# Redesigning a minibinder against a glycosyl transferase family 1 domain-containing protein

Target sequence: MIIVGPHLNSGIGQHAFKYTKLFDSASYYFIGCEIPESDDGLIFLLPLKPHIEYLKYARTRVKNLAIMTVCETETVHEDYGMIMKETKRVAVPSEFCKRVLSRQFPDNEFYIVHAHIPPPSKPYTFYHIGNIVDDRKNFRGILEAFVRLNKPNTKLVVKATCNQPVDIKLPNVEVINGLISDEEMDKLHDRCDCYVSFSKSEGVGMGPVEAALRDKPVIITNYGGSPEYVKTPYTIDCELQELEKDDFLFKKGMRWGKPNPDQLLEYMLDAYNKKLRYMNHEHTKKLVGKENILQEFFLNVISTKNNETNEDGTTH

Starting minibinder: MPRVDDPEVIEALRRRAEERVAADDDDDDEVEFWGVFELDGVPVLLLERRSADGSRLVIELIP

Backbone model:
Amino acid sequence: MIIVGPHLNSGIGQHAFKYTKLFDSASYYFIGCEIPESDDGLIFLLPLKPHIEYLKYARTRVKNLAIMTVCETETVHEDYGMIMKETKRVAVPSEFCKRVLSRQFPDNEFYIVHAHIPPPSKPYTFYHIGNIVDDRKNFRGILEAFVRLNKPNTKLVVKATCNQPVDIKLPNVEVINGLISDEEMDKLHDRCDCYVSFSKSEGVGMGPVEAALRDKPVIITNYGGSPEYVKTPYTIDCELQELEKDDFLFKKGMRWGKPNPDQLLEYMLDAYNKKLRYMNHEHTKKLVGKENILQEFFLNVISTKNNETNEDGTTH
Amino acid sequence: MPRVDDPEVIEALRRRAEERVAADDDDDDEVEFWGVFELDGVPVLLLERRSADGSRLVIELIP
Repeated sequence: MIIVGPHLNSGIGQHAFKYTKLFDSASYYFIGCEIPESDDGLIFLLPLKPHIEYLKYARTRVKNLAIMTVCETETVHEDYGMIMKETKRVAVPSEFCKRVLSRQFPDNEFYIVHAHIPPPSKPYTFYHIGNIVDDRKNFRGILEAFVRLNKPNTKLVVKATCNQPVDIKLPNVEVINGLISDEEMDKLHDRCDCYVSFSKSEGVGMGPVEAALRDKPVIITNYGGSPEYVKTPYTIDCELQELEKDDFLFKKGMRWGKPNPDQLLEYMLDAYNKKLRYMNHEHTKKLVGKENILQEFFLNVISTKNNETNEDGTTH
Repeated sequence: MPRVDDPEVIEALRRRAEERVAADDDDDDEVEFWGVFELDGVPVLLLERRSADGSRLVIELIP
């Protein structure tokens, strides 16, 4: 595929050049340059004599050469006829162009090829917000999965909420230590793509909920309260495991989730491959929303007698 | 990338990591080895270093 058009220092040149991004092996050439032989091509013309003269040369090099042009006024200069004489079929970037040119050149056939705007090349960014030294949060599993992923143009952003500063000396891993404002937190969510949680257990999982409220893709584990709050296809299977040591109220021999690290990697890879930046979380929004929570408080907290104890509350 | 579980590779990288830690000014750090992984055909060690007073935590790759 060959794309031919004006110099890249013009808006029209940039427009034409961006069509090369649709093809793995497309090349862009300036009007006036030598071009190789090709089976297919597109040439973006202005109604200028040098362009029409060059078109004669370009047609000797490209077997099937489509012609595109653009206009900006309700009536175009008569010189557009120089293009219209050369081809029956003309590509245009908008309904406006098609309407204007069809009215003034009724013997030509105009068809629409909208401009292509390639997405920005920023890294696909996974993120986690939490106490990364807490064994229950299982941050080690998140970081190991990111290392195993090893994909180009990726980043992991970690907002550490632990008391000690953490330094992570890995490529494409950013750590944010210390307190940040609500505005800074909103900007953190905005610049990241996929929230990752790999907890062994959560009562709620506030990190995943806050990401879900921002329509983020969210990865969670299928244990504890987190899967009640966030419904996502990226829900990691958990077996049960025994705790190996005491930590706070969590005693050796008690059990919680053992999330599957291979599923974490699988879901991270799927999100990366799809460049997934949006996920619908209407369930989460309803569950944690003001209307629902006020109703639960009214029915169960405000309207209920809560001063009775088990020793005193076994009778009514 | 799979974890590397060859004992000779793990021990060689562990020794290299211990030598690197011992050469640093804070050679009394506690070190926990997370594992060895293959990254672009090269085995690397992932480790955690914690200062003796618990005030600093570093996670790093040792090539």

The target is a glycosyl transferase family 1 domain-containing protein. Its site includes a helix bearing R140, L143, E144, V147 and R148, the loop residue N150, and a stretch from Q164 to L170 with a short strand in the middle. The binder's first strand lies against the helix, its third pairs with the target's strand, and its second runs between them. The binder has 63 residues, so all higher residue numbers belong to the target.

All structures and outcomes here come from computer predictions assessed at the interface, and none is measured.

## L57I

What happens when L57, in the binder's third strand, becomes isoleucine?

The modelled interface improves. Leucine rests against target V166 and forms backbone hydrogen bonds with P165 and D167. Isoleucine loses the P165 bond in this model but keeps the rest, and it also reaches V133 and Q164. A side chain branched close to the backbone tends to suit a strand, which may help along with the wider contact. L57I is carried forward.

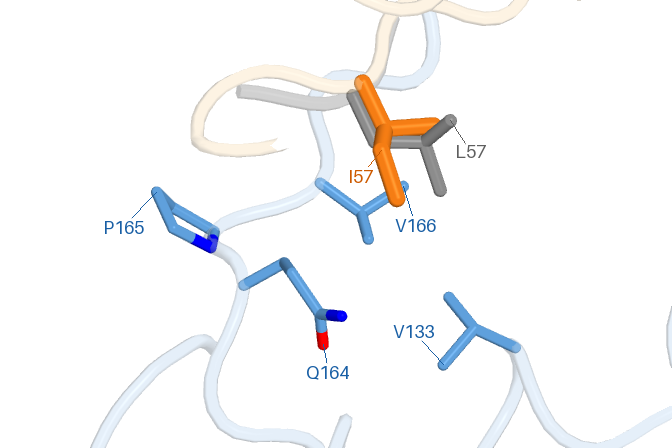
L57I near target V133, Q164, P165 and V166, with the old side chain in gray, the new one in orange and target residues in blue. Here and below, any dashes link polar atoms that lie close in one sampled model; the description keeps to bonds found in a majority of the models.

## W34Q

How does the design fare with glutamine in place of W34, in the first strand?

Predicted binding is weaker. Tryptophan lies against target R140 and L143, and its backbone accepts a hydrogen bond from R140. With glutamine, the prediction gives no reliable arrangement to inspect. A smaller, polar side chain plausibly cannot cover the leucine and the long stem of the arginine as a broad ring does. W34 stays.

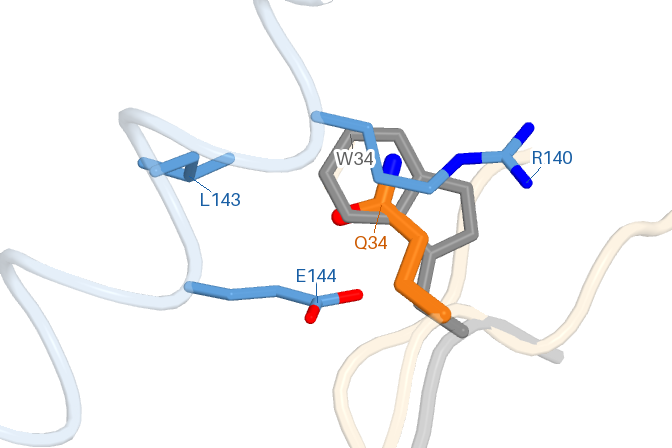
W34Q beside target R140, L143 and E144.

## V58H

What does histidine do at position 58, in the third strand?

V58H is computed to be unfavorable. Valine touches target K169, whereas histidine lies against D167 and forms a hydrogen bond with it. Elsewhere, binder R3 loses its salt bridge to target E144. The new bond may not make up for losing the K169 contact and valine's strong preference for strands, so valine remains.

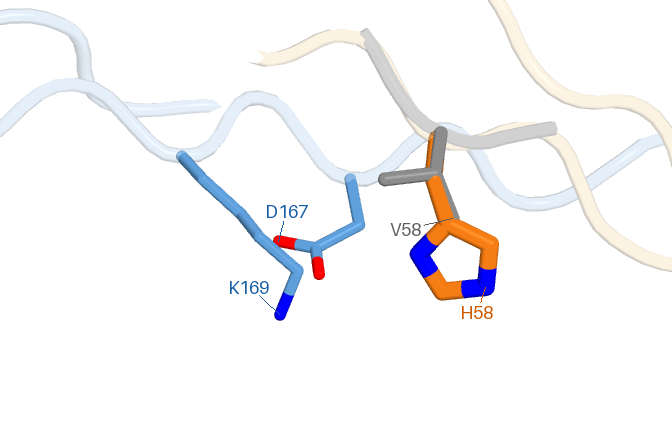
V58H with target D167 and K169.

## R3K

What follows from exchanging R3, in the binder's opening loop, for lysine?

Predicted binding is about the same. Arginine forms a salt bridge with target E144, while lysine, despite its matching charge, makes no persistent contact with the target. The bridge therefore seems to contribute little, and its loss is an unlikely explanation for the V58H result. R3 is kept.

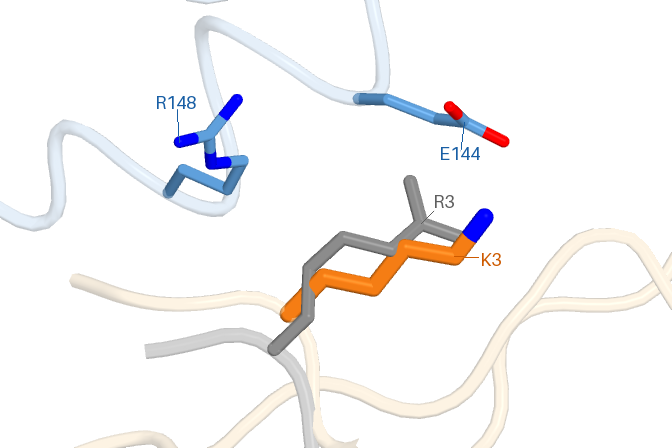
R3K near target E144 and R148.

## M1S

How does the binder respond to serine as its first residue?

M1S is predicted to be helpful. In the best design so far, methionine simply leans on target R148. Serine keeps that contact, adds a hydrogen bond to N150, and makes a backbone hydrogen bond with R148 of the kind seen in the starting design. A small polar residue may settle more easily at this polar end of the helix. The design now carries M1S and L57I.

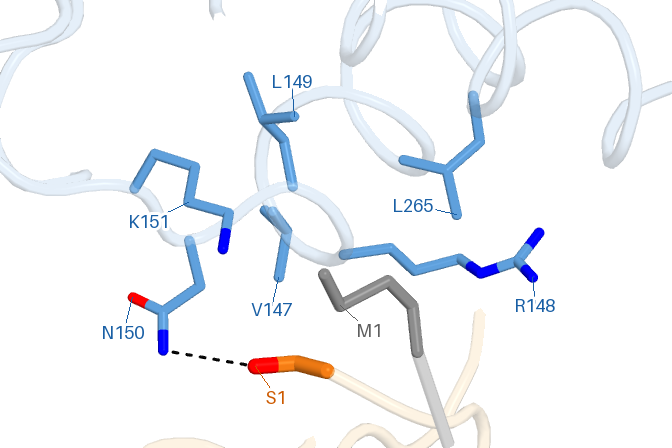
M1S among target residues including V147, R148 and N150.

## W34E

What is the effect of a negatively charged glutamate at position 34?

The modelled interface deteriorates. Glutamate stays against target R140 and forms a salt bridge with it, as does binder E48. However, tryptophan's contact with L143 and its backbone bond to R140 disappear, and the new charge sits near the like charge of target E144. Binder F37 also loses touch with target V147, and binder I57 with target Q164. Charge pairing appears to be a poor substitute for nonpolar coverage here, and tryptophan is retained.

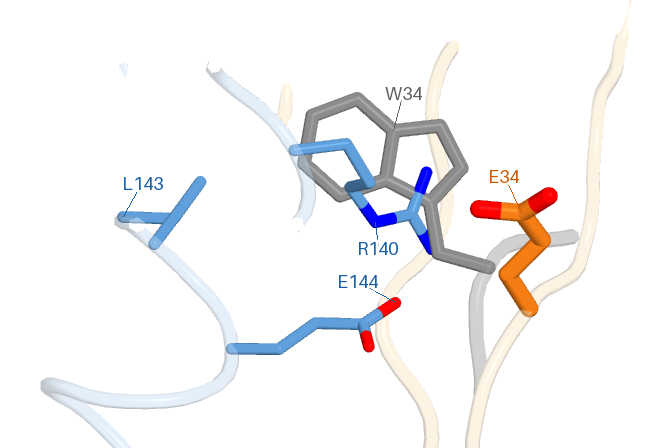
W34E alongside target R140, L143 and E144.

## L46G

What if L46, in the second strand, is reduced to glycine?

Predicted binding is much weaker. Leucine only grazes target E144, V147 and L170, yet with glycine the complex cannot be modelled with confidence. Removing the side chain probably leaves a gap between the binder's sheet and the target, and glycine's flexibility may loosen the strand too. Light contact evidently does not make a residue dispensable. Leucine stays.

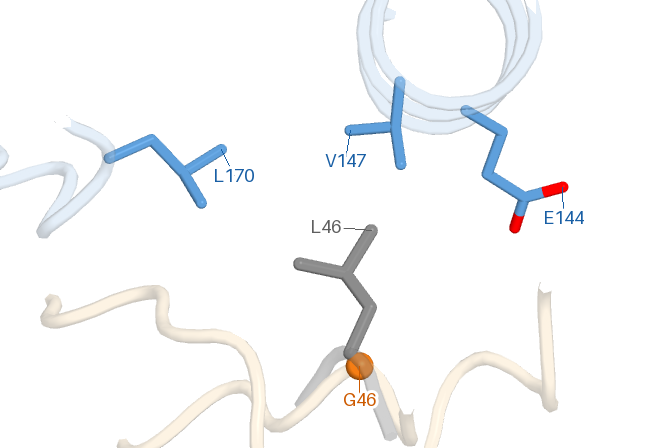
L46G facing target E144, V147 and L170.

## L61V

How does valine compare with L61, in the third strand?

This replacement is predicted to be harmful. Both side chains meet target L170, but with valine, binder S1 loses its contacts with target R148 and N150. The shorter side chain may seat the binder differently, although the local contacts do not show how. L61 is kept.

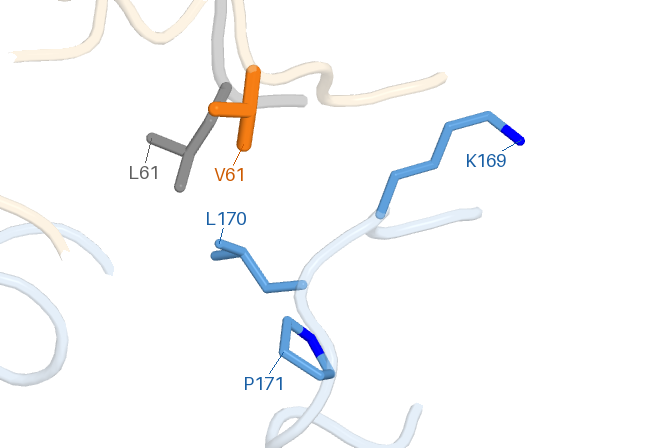
L61V next to target K169, L170 and P171.

## L46M

What does methionine bring to position 46?

L46M is predicted to be harmless, with no clear gain. Where leucine brushes target E144, V147 and L170, methionine fits firmly against all three and L143 as well. Taken with the glycine result, this suggests that the position needs nonpolar bulk, and that further contact adds little once the space is filled. The design keeps leucine.

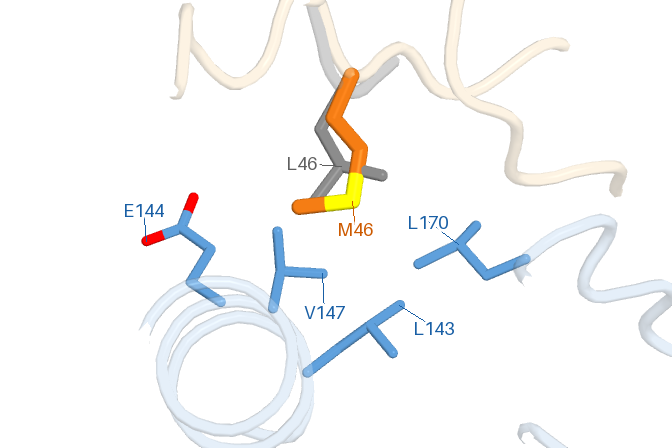
L46M with target L143, E144, V147 and L170.

## L39I

What comes of switching L39, in the first strand, to isoleucine?

The modelled interface is essentially unchanged. Both residues sit against target V147 and N150. They have the same size and similar nonpolar character, and this spot seems indifferent to where the side chain branches. L39I is not adopted.

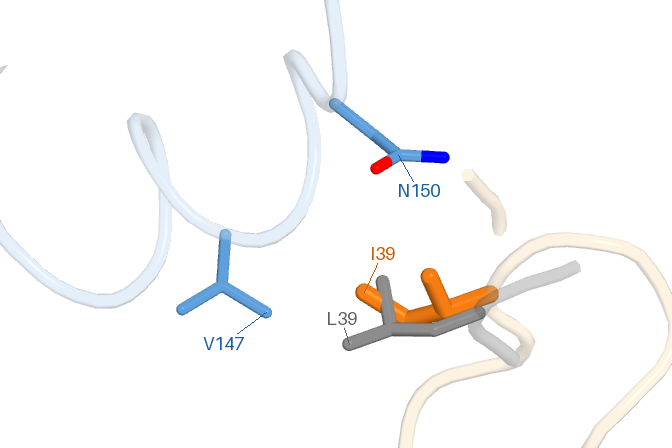
L39I beside target V147 and N150.

## F37Y

What happens when the ring of F37, in the first strand, gains a hydroxyl group?

F37Y is computed to be neutral. Tyrosine preserves phenylalanine's contacts with target E144, V147 and R148 and adds a hydrogen bond to E144. That bond may merely replace ones that both groups would otherwise make with water, leaving the shared ring to do the work. Phenylalanine remains.

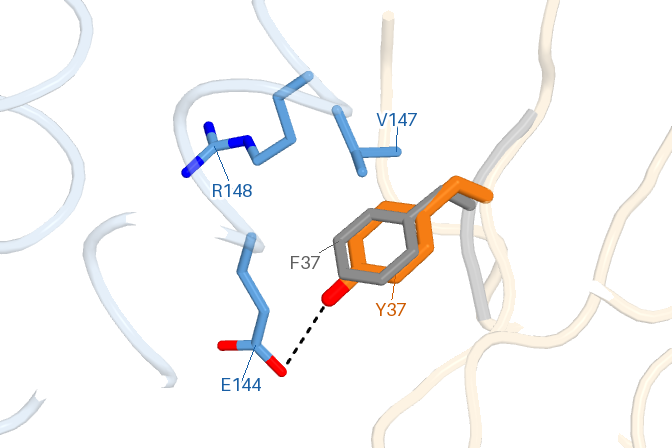
F37Y against target E144, V147 and R148.

## F33D

How does aspartate perform in place of F33, also in the first strand?

The replacement is computed to be unfavorable. Either residue makes only marginal contact with target R140. The losses lie elsewhere: binder S1 gives up its side-on contact with target R148 and its bond to N150, and binder F37 parts from target V147. Aspartate is a poor strand former, so it may disturb the sheet that positions the binding residues. F33 stays.

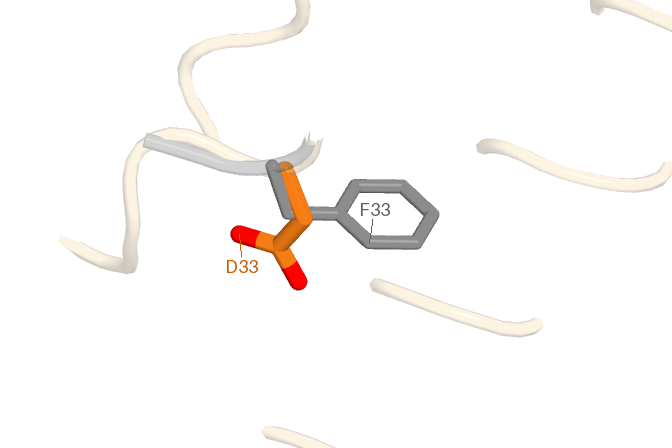
F33D, with no target residue near enough to be drawn.

## W34P

What does proline do at position 34?

The design has weaker predicted binding. Proline touches target R140 but lacks tryptophan's contact with L143 and its backbone bond to R140. Binder L46 gains contacts with target R140 and E144, and binder E48 forms a salt bridge with R140, while S1 comes away from target R148 and N150.

Proline may distort the strand, but the simplest explanation covering glutamine, glutamate and proline is that none supplies tryptophan's large nonpolar surface. W34 is retained.

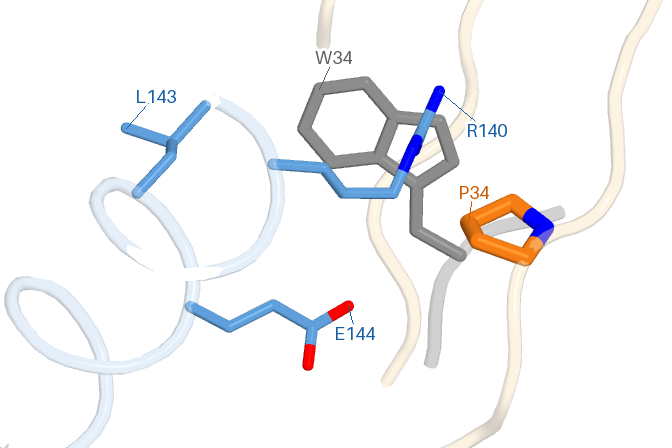
W34P near target R140, L143 and E144.

## G35E

What results from putting glutamate in place of G35, in the first strand?

Predicted binding hardly changes. Glycine just skims target R140 and E144, and glutamate brings a negative charge close to E144. Binder S1 trades its bond to target N150 for more hydrogen bonds with R148, binder R3 approaches the like charge of R148, and W34 loses its backbone bond to target R140. These shifts may offset one another, or each may matter little. Glycine is kept.

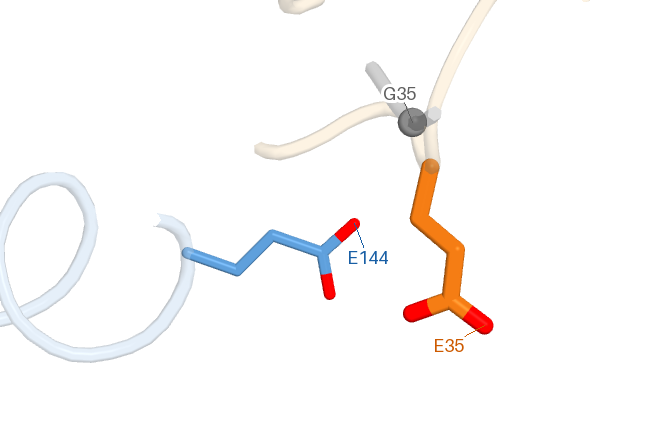
G35E next to target E144.

## S55R

How does arginine fare at position 55, in the loop before the third strand?

S55R is computed to make no real difference. Serine lies at the fringe of target P165, and arginine only brushes Q164 and P165. With no negatively charged partner among those residues, the longer side chain probably remains mostly in water. Serine stays.

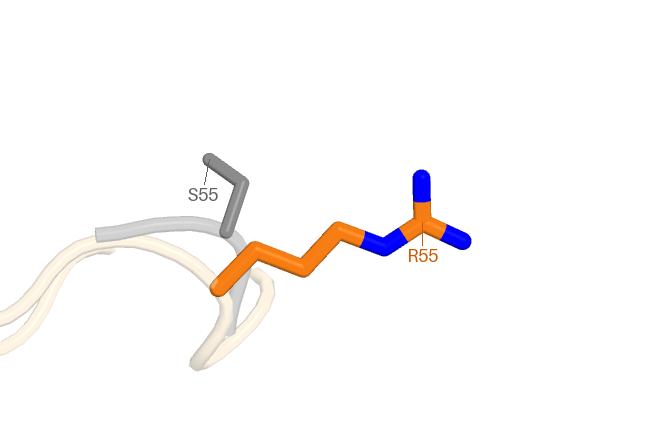
S55R, with no target residue close enough to appear.

## L61Q

What is the effect of glutamine at position 61?

This replacement is predicted to be harmless. Glutamine meets target L170 as leucine does, and binder L46 gains firmer contact with target V147. Since polar glutamine is tolerated and nonpolar valine is not, reach or shape may count for more here than greasiness. With no gain on offer, leucine remains.

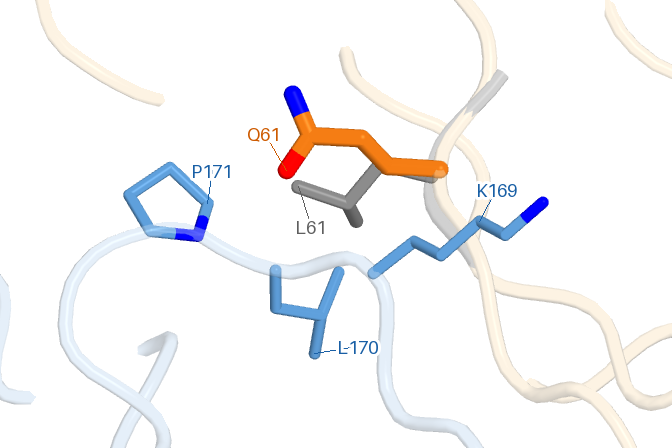
L61Q beside target K169, L170 and P171.

## L47Y

What happens when L47, in the second strand, becomes tyrosine?

The modelled interface improves greatly. Neither residue makes lasting contact with the target. Elsewhere, binder S1 adds hydrogen bonds with target R148 and loses the one to N150, and binder R3 moves near R148. Target R140 loses both its salt bridge with binder E32 and its bond to the W34 backbone.

These contacts do not explain the gain, since G35E produces much the same shifts without benefit. Neighbors in a strand point in opposite directions, so tyrosine probably faces away from the target-facing L46 and may steady the binder's own fold. L47Y is carried forward.

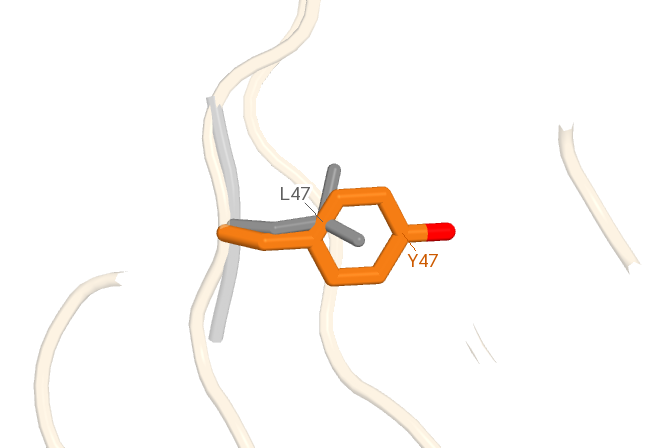
L47Y, with no target residue within drawing range.

## The resulting design

The best design overall combines M1S, L47Y and L57I. Its predicted binding is much stronger than that of the starting design, and its interface is modelled with confidence.

Final sequence: SPRVDDPEVIEALRRRAEERVAADDDDDDEVEFWGVFELDGVPVLLYERRSADGSRIVIELIP

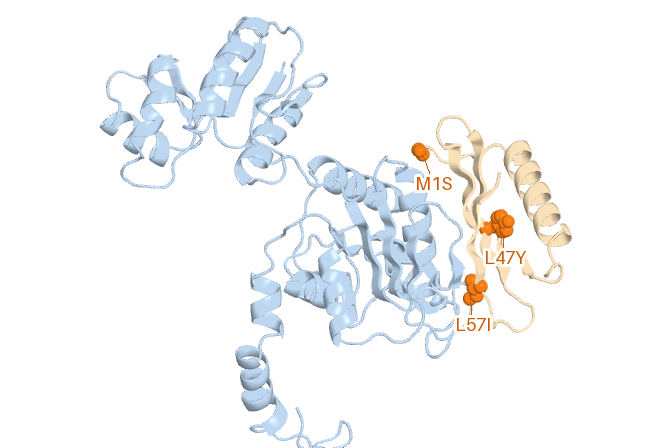
The whole final complex, with the target in pale blue, the binder in pale orange and the side chains that differ from the start as orange spheres.

## What this target wants from a binder

The predictions favor a sheet that both pairs with the target's strand and covers its helix. In the final model, binder I57 and I59 form backbone hydrogen bonds along target P165, D167 and K169. Branched nonpolar residues suit this edge, with isoleucine preferred to leucine at 57 and valine to histidine at 58. Position 61 accepts leucine or glutamine against target L170.

Over the helix, the models favor tryptophan at 34 against target R140 and L143, and a sizeable nonpolar residue at 46, either leucine or methionine. Phenylalanine and tyrosine serve equally at 37, as do leucine and isoleucine at 39. Serine is preferred at position 1, beside target R148. Tyrosine at 47 and phenylalanine at 33 appear to help indirectly, perhaps by supporting the sheet.

The predictions argue most strongly against emptying position 46, and also against losing the ring at 34, shortening 61 to valine or placing aspartate at 33. They give little reason to pursue new charges at 35 or 55, or extra salt bridges and hydrogen bonds that come at the cost of nonpolar contact.